# Editing a minibinder against RelB

A phenylalanine set in a loop, right after a glutamate, is the most distinctive residue of this site on the addiction module antitoxin RelB, from the Microgenomates group. The rest of the site is largely strands and helices that mix hydrophobic and charged side chains.

Target sequence: MATKILFHREVEKDLKKLPKNIRERFFKRVKSIGQNPLSGIPLKGEFEGSRKVRLGDYRIVYQFSAKKKLALVYRIESRQGVYKK

Starting minibinder, 94 residues: DLPPVKVVRVDLAISSKEHIRLMKKAAKRLEKRGYVVYIVPPRERVGNVMNVQLVVAADRPVTEDDKKEVERIVEETVKGKIPFKIKIETRLIM

Modelled complex:
């Protein structure tokens, strides 16, 4: 039984900015997360419980509820911190 | 094709470790009522305030009654110490 994936509003907006081929790969990777939600690498620090998986030059950040088999994908980040901070 | 689903969104202005503890306590109380609660940190911090979202979902679309219940539990937990806003929002689900 696959985990359902909820998308945060910020991710919905970010997807519109991605090239079509990356957006297609994103949805394939999210389907894989739904099939194996514990496969992502746990993030350390603030708000434990988040996990990440790689998507080329990006990573997908999500949280998973085993009780309800529901995950929230809430961030798409650059892997190298190339965004300006 | 991604169908929509409704969730309750709570935006909290977090500025201390006590606020984080209260927010987590509220999230735990909501989970005891059968909701799924996600704590979403802000993409960027502005000064000493961190705008954190609780995304509150259920195994069904939430209703205005759910929003009222979520609001009651959050307010009872934070007791006016944390400014927050609450609304129902639509999200995509897969």
């Amino acid at each position: 039984m696959a985990t359902k994936i909820l998308f945060h509003r910020e991710v919905e907006k970010d997807l519109k900015k991605l090239p079509k081929n990356i957006r297609e790969r994103f949805f394939k990777r999210v389907k894989s997360i739904g099939q194996n939600p514990l496969s992502g690498i746990p993030l350390k620090g603030e708000f434990e419980g988040s996990r990440k998986v790689r998507l080329g030059d990006y990573r997908i950040v999500y949280q998973f509820s085993a009780k309800k088999k529901l995950a929230l994908v809430y961030r798409i980040e650059s892997r190298q911190g190339v965004y300006k901070k | 094709d991604l169908p929509p689903v409704k969730v309750v969104r709570v935006d909290l202005a977090i500025s201390s470790k006590e606020h984080i503890r209260l927010m987590k306590k509220a999230a735990k109380r909501l989970e005891k009522r059968g909701y799924v609660v996600y704590i979403v940190p802000p993409r960027e911090r502005v000064g000493n305030v961190m705008n954190v979202q609780l995304v509150v979902a259920a195994d069904r679309p939430v209703t205005e009654d759910d929003k009222k219940e979520v609001e009651r539990i959050v307010e009872e937990t934070v007791k006016g110490k944390i400014p927050f806003k609450i609304k129902i929002e639509t999200r995509l689900i897969m």

Every structure and binding effect described here is computed rather than measured. Each candidate is made from the incumbent, the best design so far, and compared with it. Edits are always to the binder.

## Val52Ile

How does the Val52Ile candidate bind the target compared with the incumbent?

Result: It is predicted to bind about as well. On the binder's third strand, valine only grazes the target's loop phenylalanine, Phe47, while the longer isoleucine rests against it. Binder Lys24 also reaches that ring, but binder Met50 leaves it, so the changes may cancel. Valine stays.

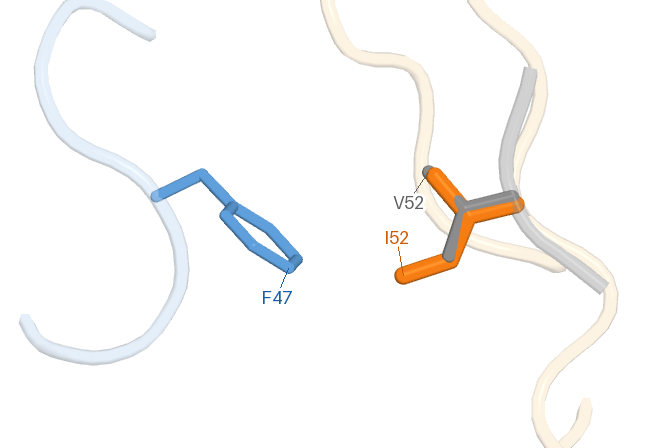
Val52Ile beside target Phe47, with the old side chain gray, the new one orange and target residues blue. Only one of the repeated predictions is pictured each time, with dashes for its possible hydrogen bonds; the text goes by what most predictions agree on, which may be fewer bonds.

## Arg91Lys

True or false: the Arg91Lys candidate would outperform the incumbent in binding the target.

Result: False, the two are predicted to roughly tie. On the fourth strand, arginine lies against target His8, close to the like charge of target Arg9. Lysine only brushes this region and is still positive, so it probably solves little. Arginine remains.

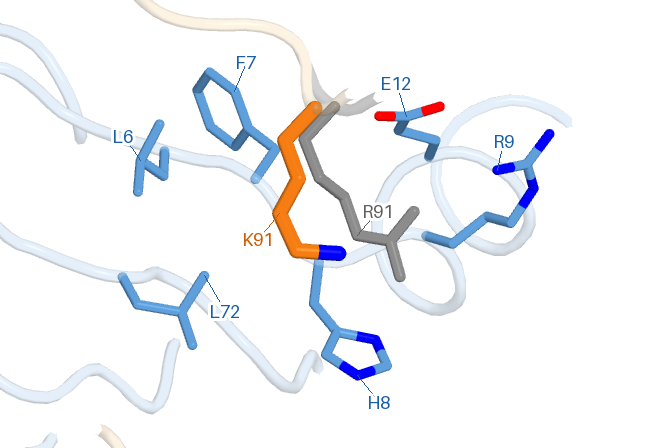
Arg91Lys with target Leu6, Phe7, His8, Arg9, Glu12 and Leu72.

## Val36Gln + Pro42Asp + Ile93Trp

Does Val36Gln + Pro42Asp + Ile93Trp make the binder–target association less stable?

Result: Yes, the predicted association is far less stable. In the incumbent, second-strand Val36 contacts target Lys68 and Leu70, loop residue Pro42 skims target Arg75, and fourth-strand Ile93 meets target Lys4 and Leu6. The candidate cannot be placed reliably on the target, so its contacts are unknown and no single edit can be blamed. All are dropped.

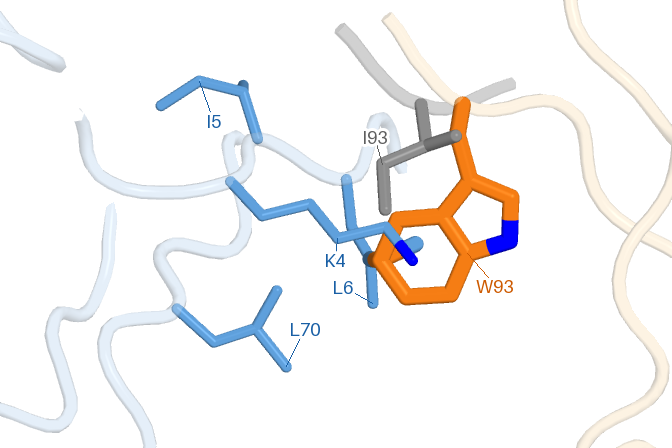
Ile93Trp with target Lys4, Ile5, Leu6 and Leu70.

## Tyr38Phe

What is the best estimate: does Tyr38Phe strengthen, weaken or preserve binding?

Result: It strengthens binding, by this computed estimate. Both rings, on the second strand, nestle against target Gln63, Leu70, Ala71 and Leu72. Removing the hydroxyl gives up a hydrogen bond to the backbone of target Leu70. That bond may not repay the cost of taking a hydroxyl out of water and into a largely hydrophobic patch. This candidate becomes the incumbent.

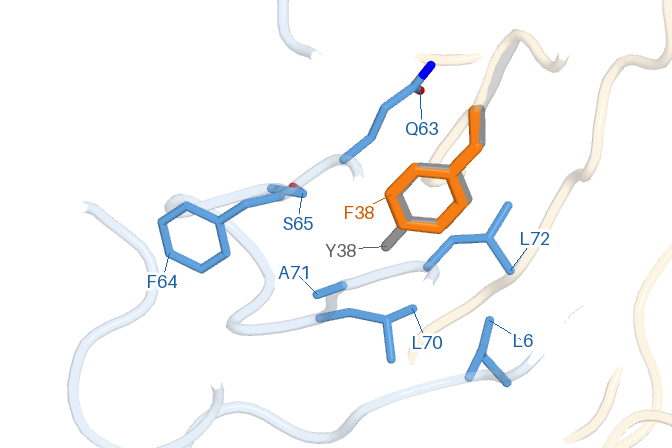
Tyr38Phe among target residues including Gln63, Leu70, Ala71 and Leu72.

## Lys24Ser

After Lys24Ser, does the binder hold the target more or less avidly?

Result: Apparently neither; predicted binding looks unchanged. Lys24, in the first helix, makes only glancing contact with target Glu46, and serine makes no lasting contact at all. The opposite charges seem to contribute little here. Lysine is retained.

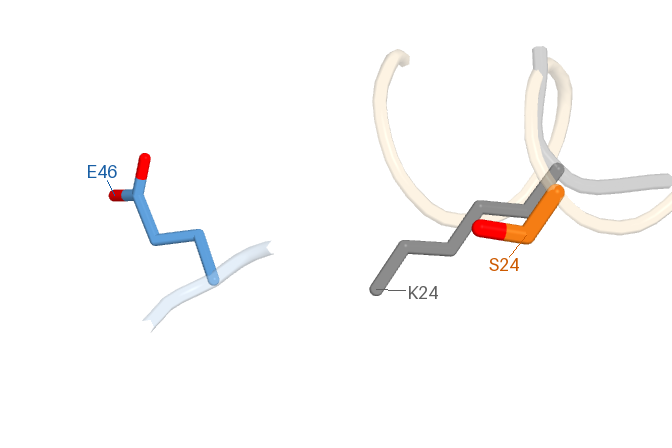
Lys24Ser near target Glu46.

## Asp11Ser + Arg45Lys + Asn51Tyr

Compared with the incumbent, does Asp11Ser + Arg45Lys + Asn51Tyr have improved binding?

Result: No, modelled binding is on a par. Positions 11 and 51, on the first and third strands, have no persistent target contact before or after. Loop residue Arg45 forms a salt bridge with target Glu46 that lysine does not keep, which suggests the bridge is dispensable. None of the edits is kept.

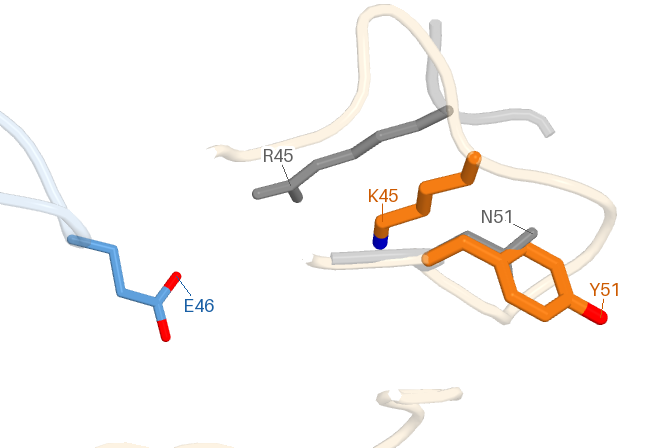
Arg45Lys and Asn51Tyr, shown with target Glu46.

## Leu92Met

How does the Leu92Met candidate bind relative to the incumbent?

Result: It is expected to bind much the same. Fourth-strand Leu92 pairs its backbone with that of target Phe7, and both touches and hydrogen-bonds to target Glu12. Methionine preserves all this and also leans on Phe7. One flexible or branched hydrophobic chain appears about as good as the other. Leucine stays.

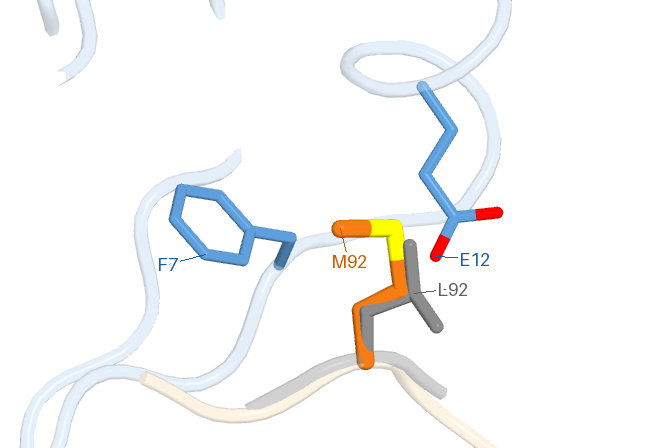
Leu92Met with target Phe7 and Glu12.

## Ile39Ala

True or false: the Ile39Ala candidate would bind better than the incumbent.

Result: False, the prediction is a near tie. Like isoleucine, alanine on this part of the second strand touches target Phe47 and hydrogen-bonds through its backbone to target Gln63. Binder Val52 now meets Phe47 too, perhaps making up for the lost bulk. Isoleucine remains.

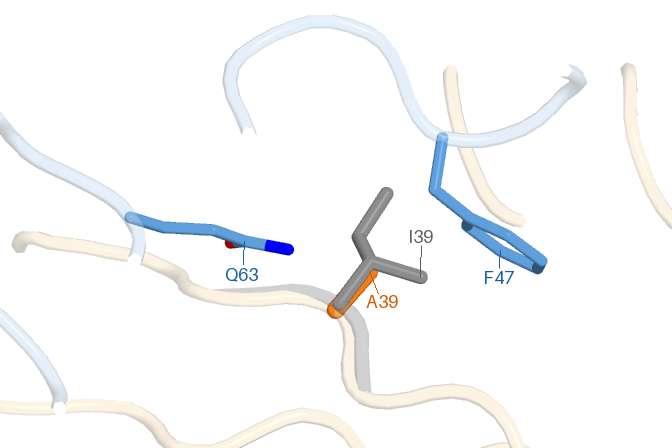
Ile39Ala with target Phe47 and Gln63.

## Gly34Ser

Does Gly34Ser make the association less stable?

Result: Yes, it is predicted to be far less stable. Glycine and serine in this loop both only graze target Lys68, so local contacts do not explain the drop. Farther off, binder Ile39 leaves target Phe47, binder Pro41 loses its backbone hydrogen bond to target Arg75, and the bridge from binder Arg45 to target Glu46 breaks. The binder may sit differently. The edit is dropped.

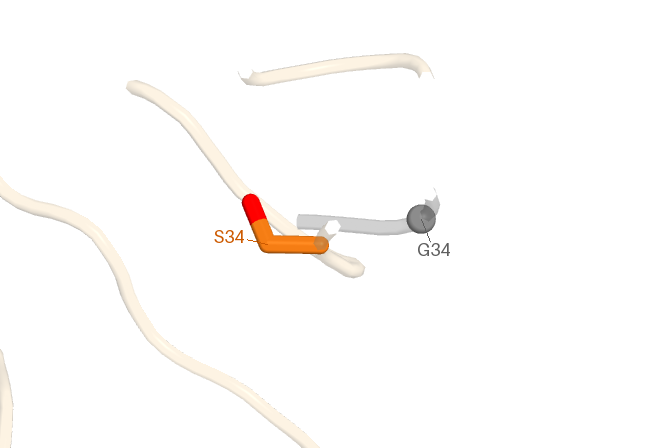
Gly34Ser, with the old binder laid onto the new pose and no target residue close enough to draw.

## Pro42Ser

Does Pro42Ser strengthen, weaken or preserve binding?

Result: It weakens binding, according to the prediction. Proline, in the loop after the second strand, lightly touches target Arg75, while serine has no steady partner. Neighboring binder Pro41 comes away from target Tyr74, and binder Arg45 loses its bridge to target Glu46. Proline's rigidity may keep the loop in position. Proline stays.

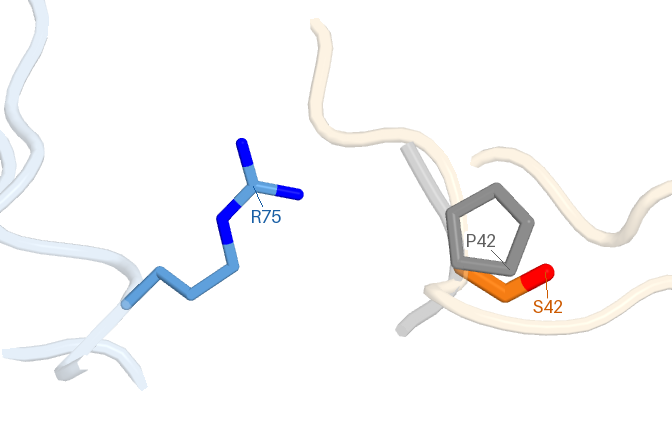
Pro42Ser near target Arg75.

## Pro42His

After Pro42His, does the binder hold the target more or less avidly?

Result: Less avidly, the modelling suggests. Histidine likewise gives up the light touch on target Arg75. This time binder Arg43 lies against Arg75 and loses its salt bridges to target Glu10 and Asp14. Both a small and a large replacement disturb neighbors, which points to a role for proline in shaping the loop. The incumbent stands.

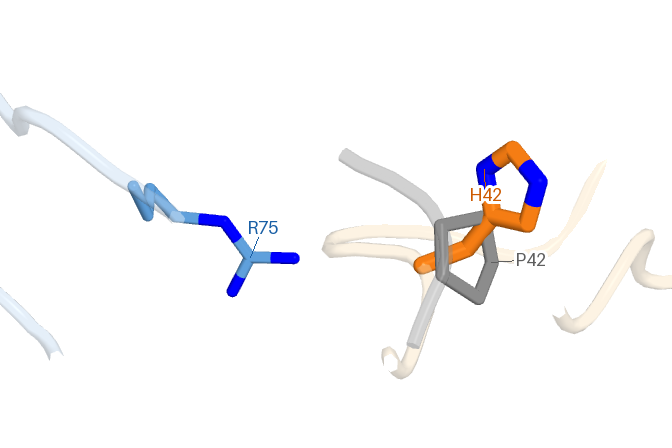
Pro42His near target Arg75.

## Val40Ser

Does the Val40Ser candidate have improved binding over the incumbent?

Result: No, predicted binding declines sharply. Second-strand Val40 fits against the rings of target His8 and Tyr74. Serine trades that packing for a hydrogen bond to His8, and binder Pro41 loses its backbone bond to target Arg75. A small polar group seems a poor substitute for a branched hydrophobic one between these rings. Valine is retained.

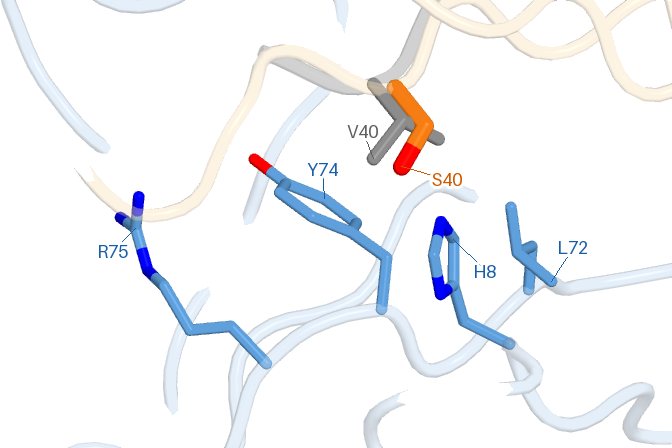
Val40Ser with target His8, Leu72, Tyr74 and Arg75.

## Gly34Asp + Arg91Leu + Met94Arg

How does the Gly34Asp + Arg91Leu + Met94Arg candidate bind compared with the incumbent?

Result: It is predicted to bind more tightly. Loop residue Asp34 forms a salt bridge with target Lys68, which neither glycine nor serine can do. On the fourth strand, Leu91 exchanges contact with target His8 for target Leu6, and still lies along target Arg9, now without the like charge.

At the end of that strand, Arg94 keeps the backbone pairing with target Ile5 and the contact with Phe7, but swaps target Val30 and Lys31 for Phe27. Better charge matching is a plausible cause, though this candidate cannot apportion credit. It becomes the incumbent, with all three edits.

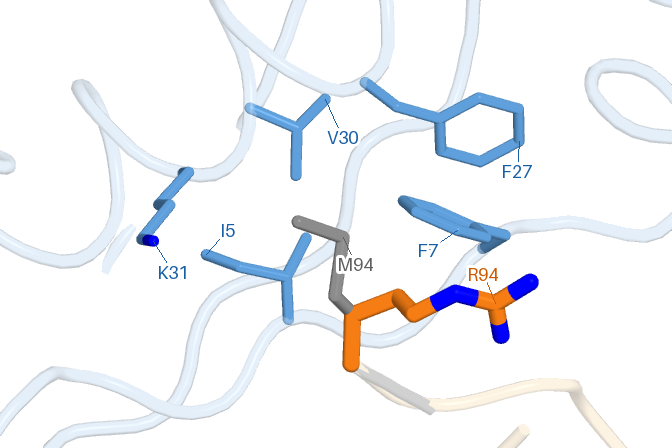
Met94Arg with target Ile5, Phe7, Phe27, Val30 and Lys31.

## Val40Ser + Leu92Arg + Ile93Gln

True or false: Val40Ser + Leu92Arg + Ile93Gln would outperform the incumbent.

Result: False, it is predicted to underperform by a wide margin. Ser40 only skims target His8 and Tyr74. Arg92 keeps its backbone pairing with target Phe7 but lacks the packing leucine has there in the incumbent. Gln93 holds target Leu6 and loses Lys4. Val40Ser was very costly alone, so the share of the other edits is unclear. All are discarded.

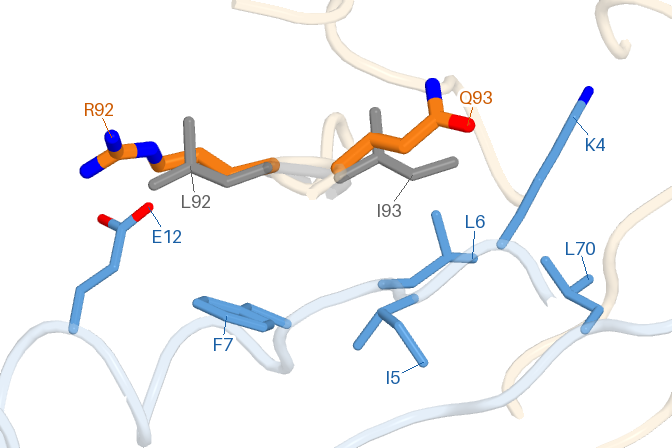
Leu92Arg and Ile93Gln with target residues including Lys4, Leu6, Phe7 and Glu12.

## Val36Leu + Glu89Gln + Leu92Gln

Does Val36Leu + Glu89Gln + Leu92Gln make the association less stable?

Result: Yes, computed stability falls steeply. Leu36 meets target Ser65, Lys68 and Leu70, as valine does. Fourth-strand Gln89 still touches target Arg9 but lacks glutamate's complementary charge. Gln92 keeps its backbone pairing but stops packing against target Phe7, as Arg92 did. That hints at a hydrophobic preference at position 92, although no edit is isolated. The incumbent stands.

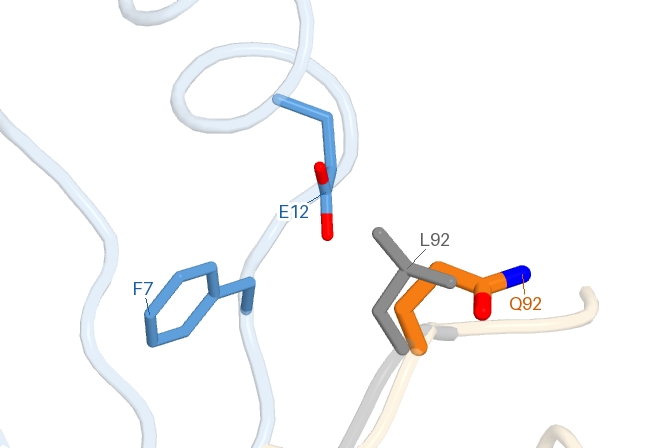
Leu92Gln with target Phe7 and Glu12.

## Arg94Met

Does Arg94Met strengthen, weaken or preserve binding?

Result: It strengthens binding, by this prediction. Restoring the terminal methionine keeps the pairing with target Ile5 and the contact with Phe7, and regains target Val30 and Lys31 in place of Phe27. Binder Leu2 also returns to Phe7. An uncharged chain probably suits this hydrophobic patch beside a lysine. The earlier gain therefore seems to come from Asp34, Leu91 or both. This candidate becomes the incumbent.

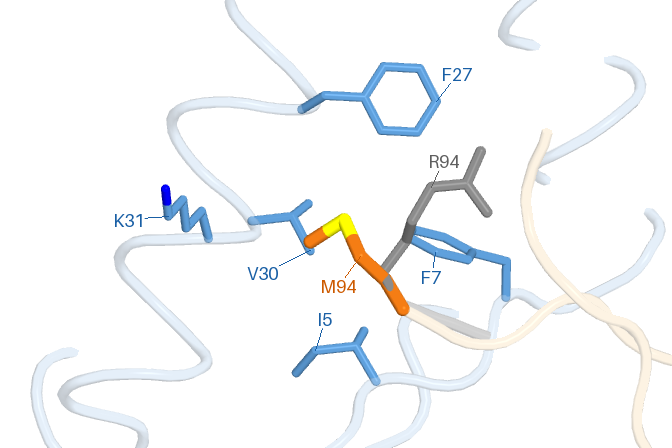
Arg94Met with target Ile5, Phe7, Phe27, Val30 and Lys31.

## Phe38Leu

After Phe38Leu, does the binder hold the target more or less avidly?

Result: Less avidly, in the prediction. Leucine still reaches target Gln63, Leu70 and Leu72 but loses Ala71, and binder Pro42 loses a backbone hydrogen bond to target Arg75. The smaller side chain probably fills the patch less well than a flat ring. Phenylalanine stays.

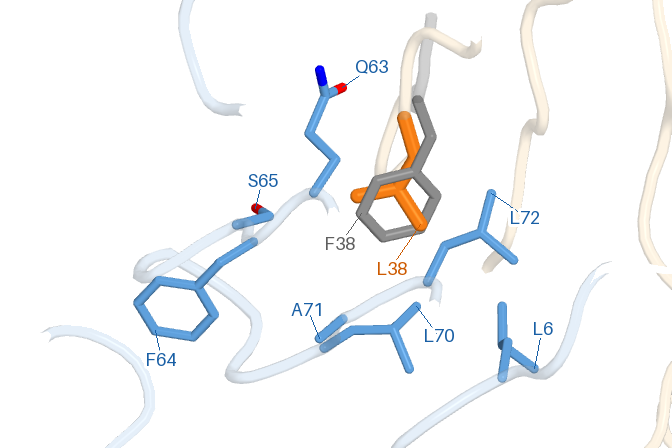
Phe38Leu among target residues including Gln63, Leu70, Ala71 and Leu72.

## Arg45Met

Does the Arg45Met candidate have improved binding over the incumbent?

Result: No, predicted binding is about level. In this incumbent the loop arginine merely brushes target Glu46, and methionine has no lasting contact. Binder Pro42 again loses its bond to target Arg75, here without evident cost. As with lysine, position 45 looks peripheral. Arginine remains.

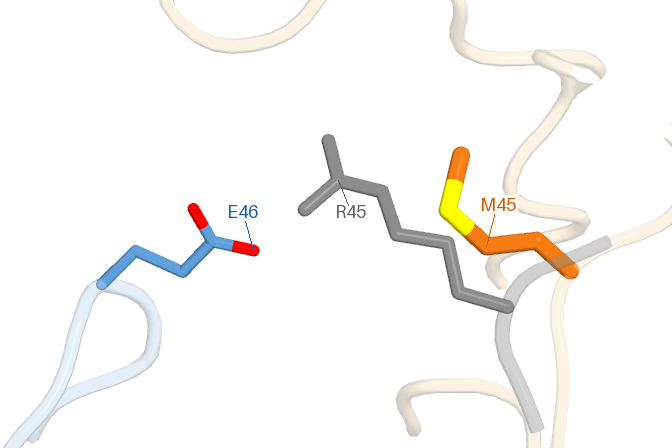
Arg45Met near target Glu46.

## The final design

The best design differs from the start by Gly34Asp + Tyr38Phe + Arg91Leu. It is predicted to bind far better, and its interface is modelled with confidence.

Final sequence: DLPPVKVVRVDLAISSKEHIRLMKKAAKRLEKRDYVVFIVPPRERVGNVMNVQLVVAADRPVTEDDKKEVERIVEETVKGKIPFKIKIETLLIM

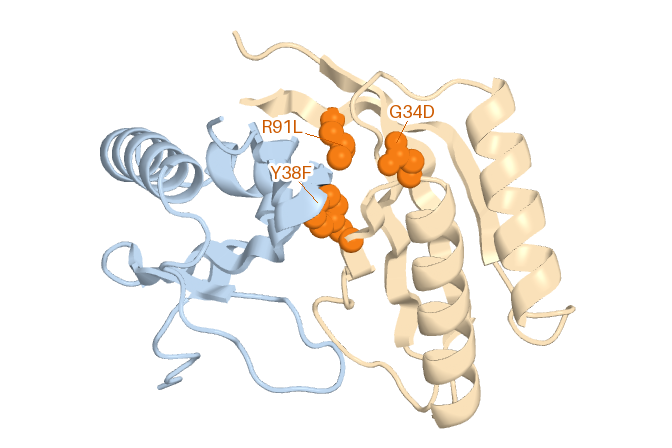
The final complex, with the target pale blue, the binder pale orange and side chains that differ from the start as orange spheres.

## What this target wants from a binder

The predictions favor hydrophobic packing along the binder's second and fourth strands. Position 38 does best with phenylalanine against target Leu70, Ala71 and Leu72, and position 40 with valine against target His8 and Tyr74. The fourth strand pairs its backbone with target Ile5 and Phe7, taking leucine or methionine at 92 and preferring methionine to arginine at 94. Several binder residues share target Phe47, and modest size changes at 39 and 52 make little predicted difference.

Aspartate at 34, facing target Lys68, and leucine at 91, beside target Arg9, are favored together, though their separate worth is untested. Pro42 is worth keeping, probably to position the loop whose Arg43 bridges to target Glu10 and Asp14.

The predictions argue against serine at 34 or 40, replacing Pro42 and shrinking Phe38 to leucine. Less certainly, they disfavor polar side chains at 92. Positions 24 and 45, near target Glu46, appear to matter little.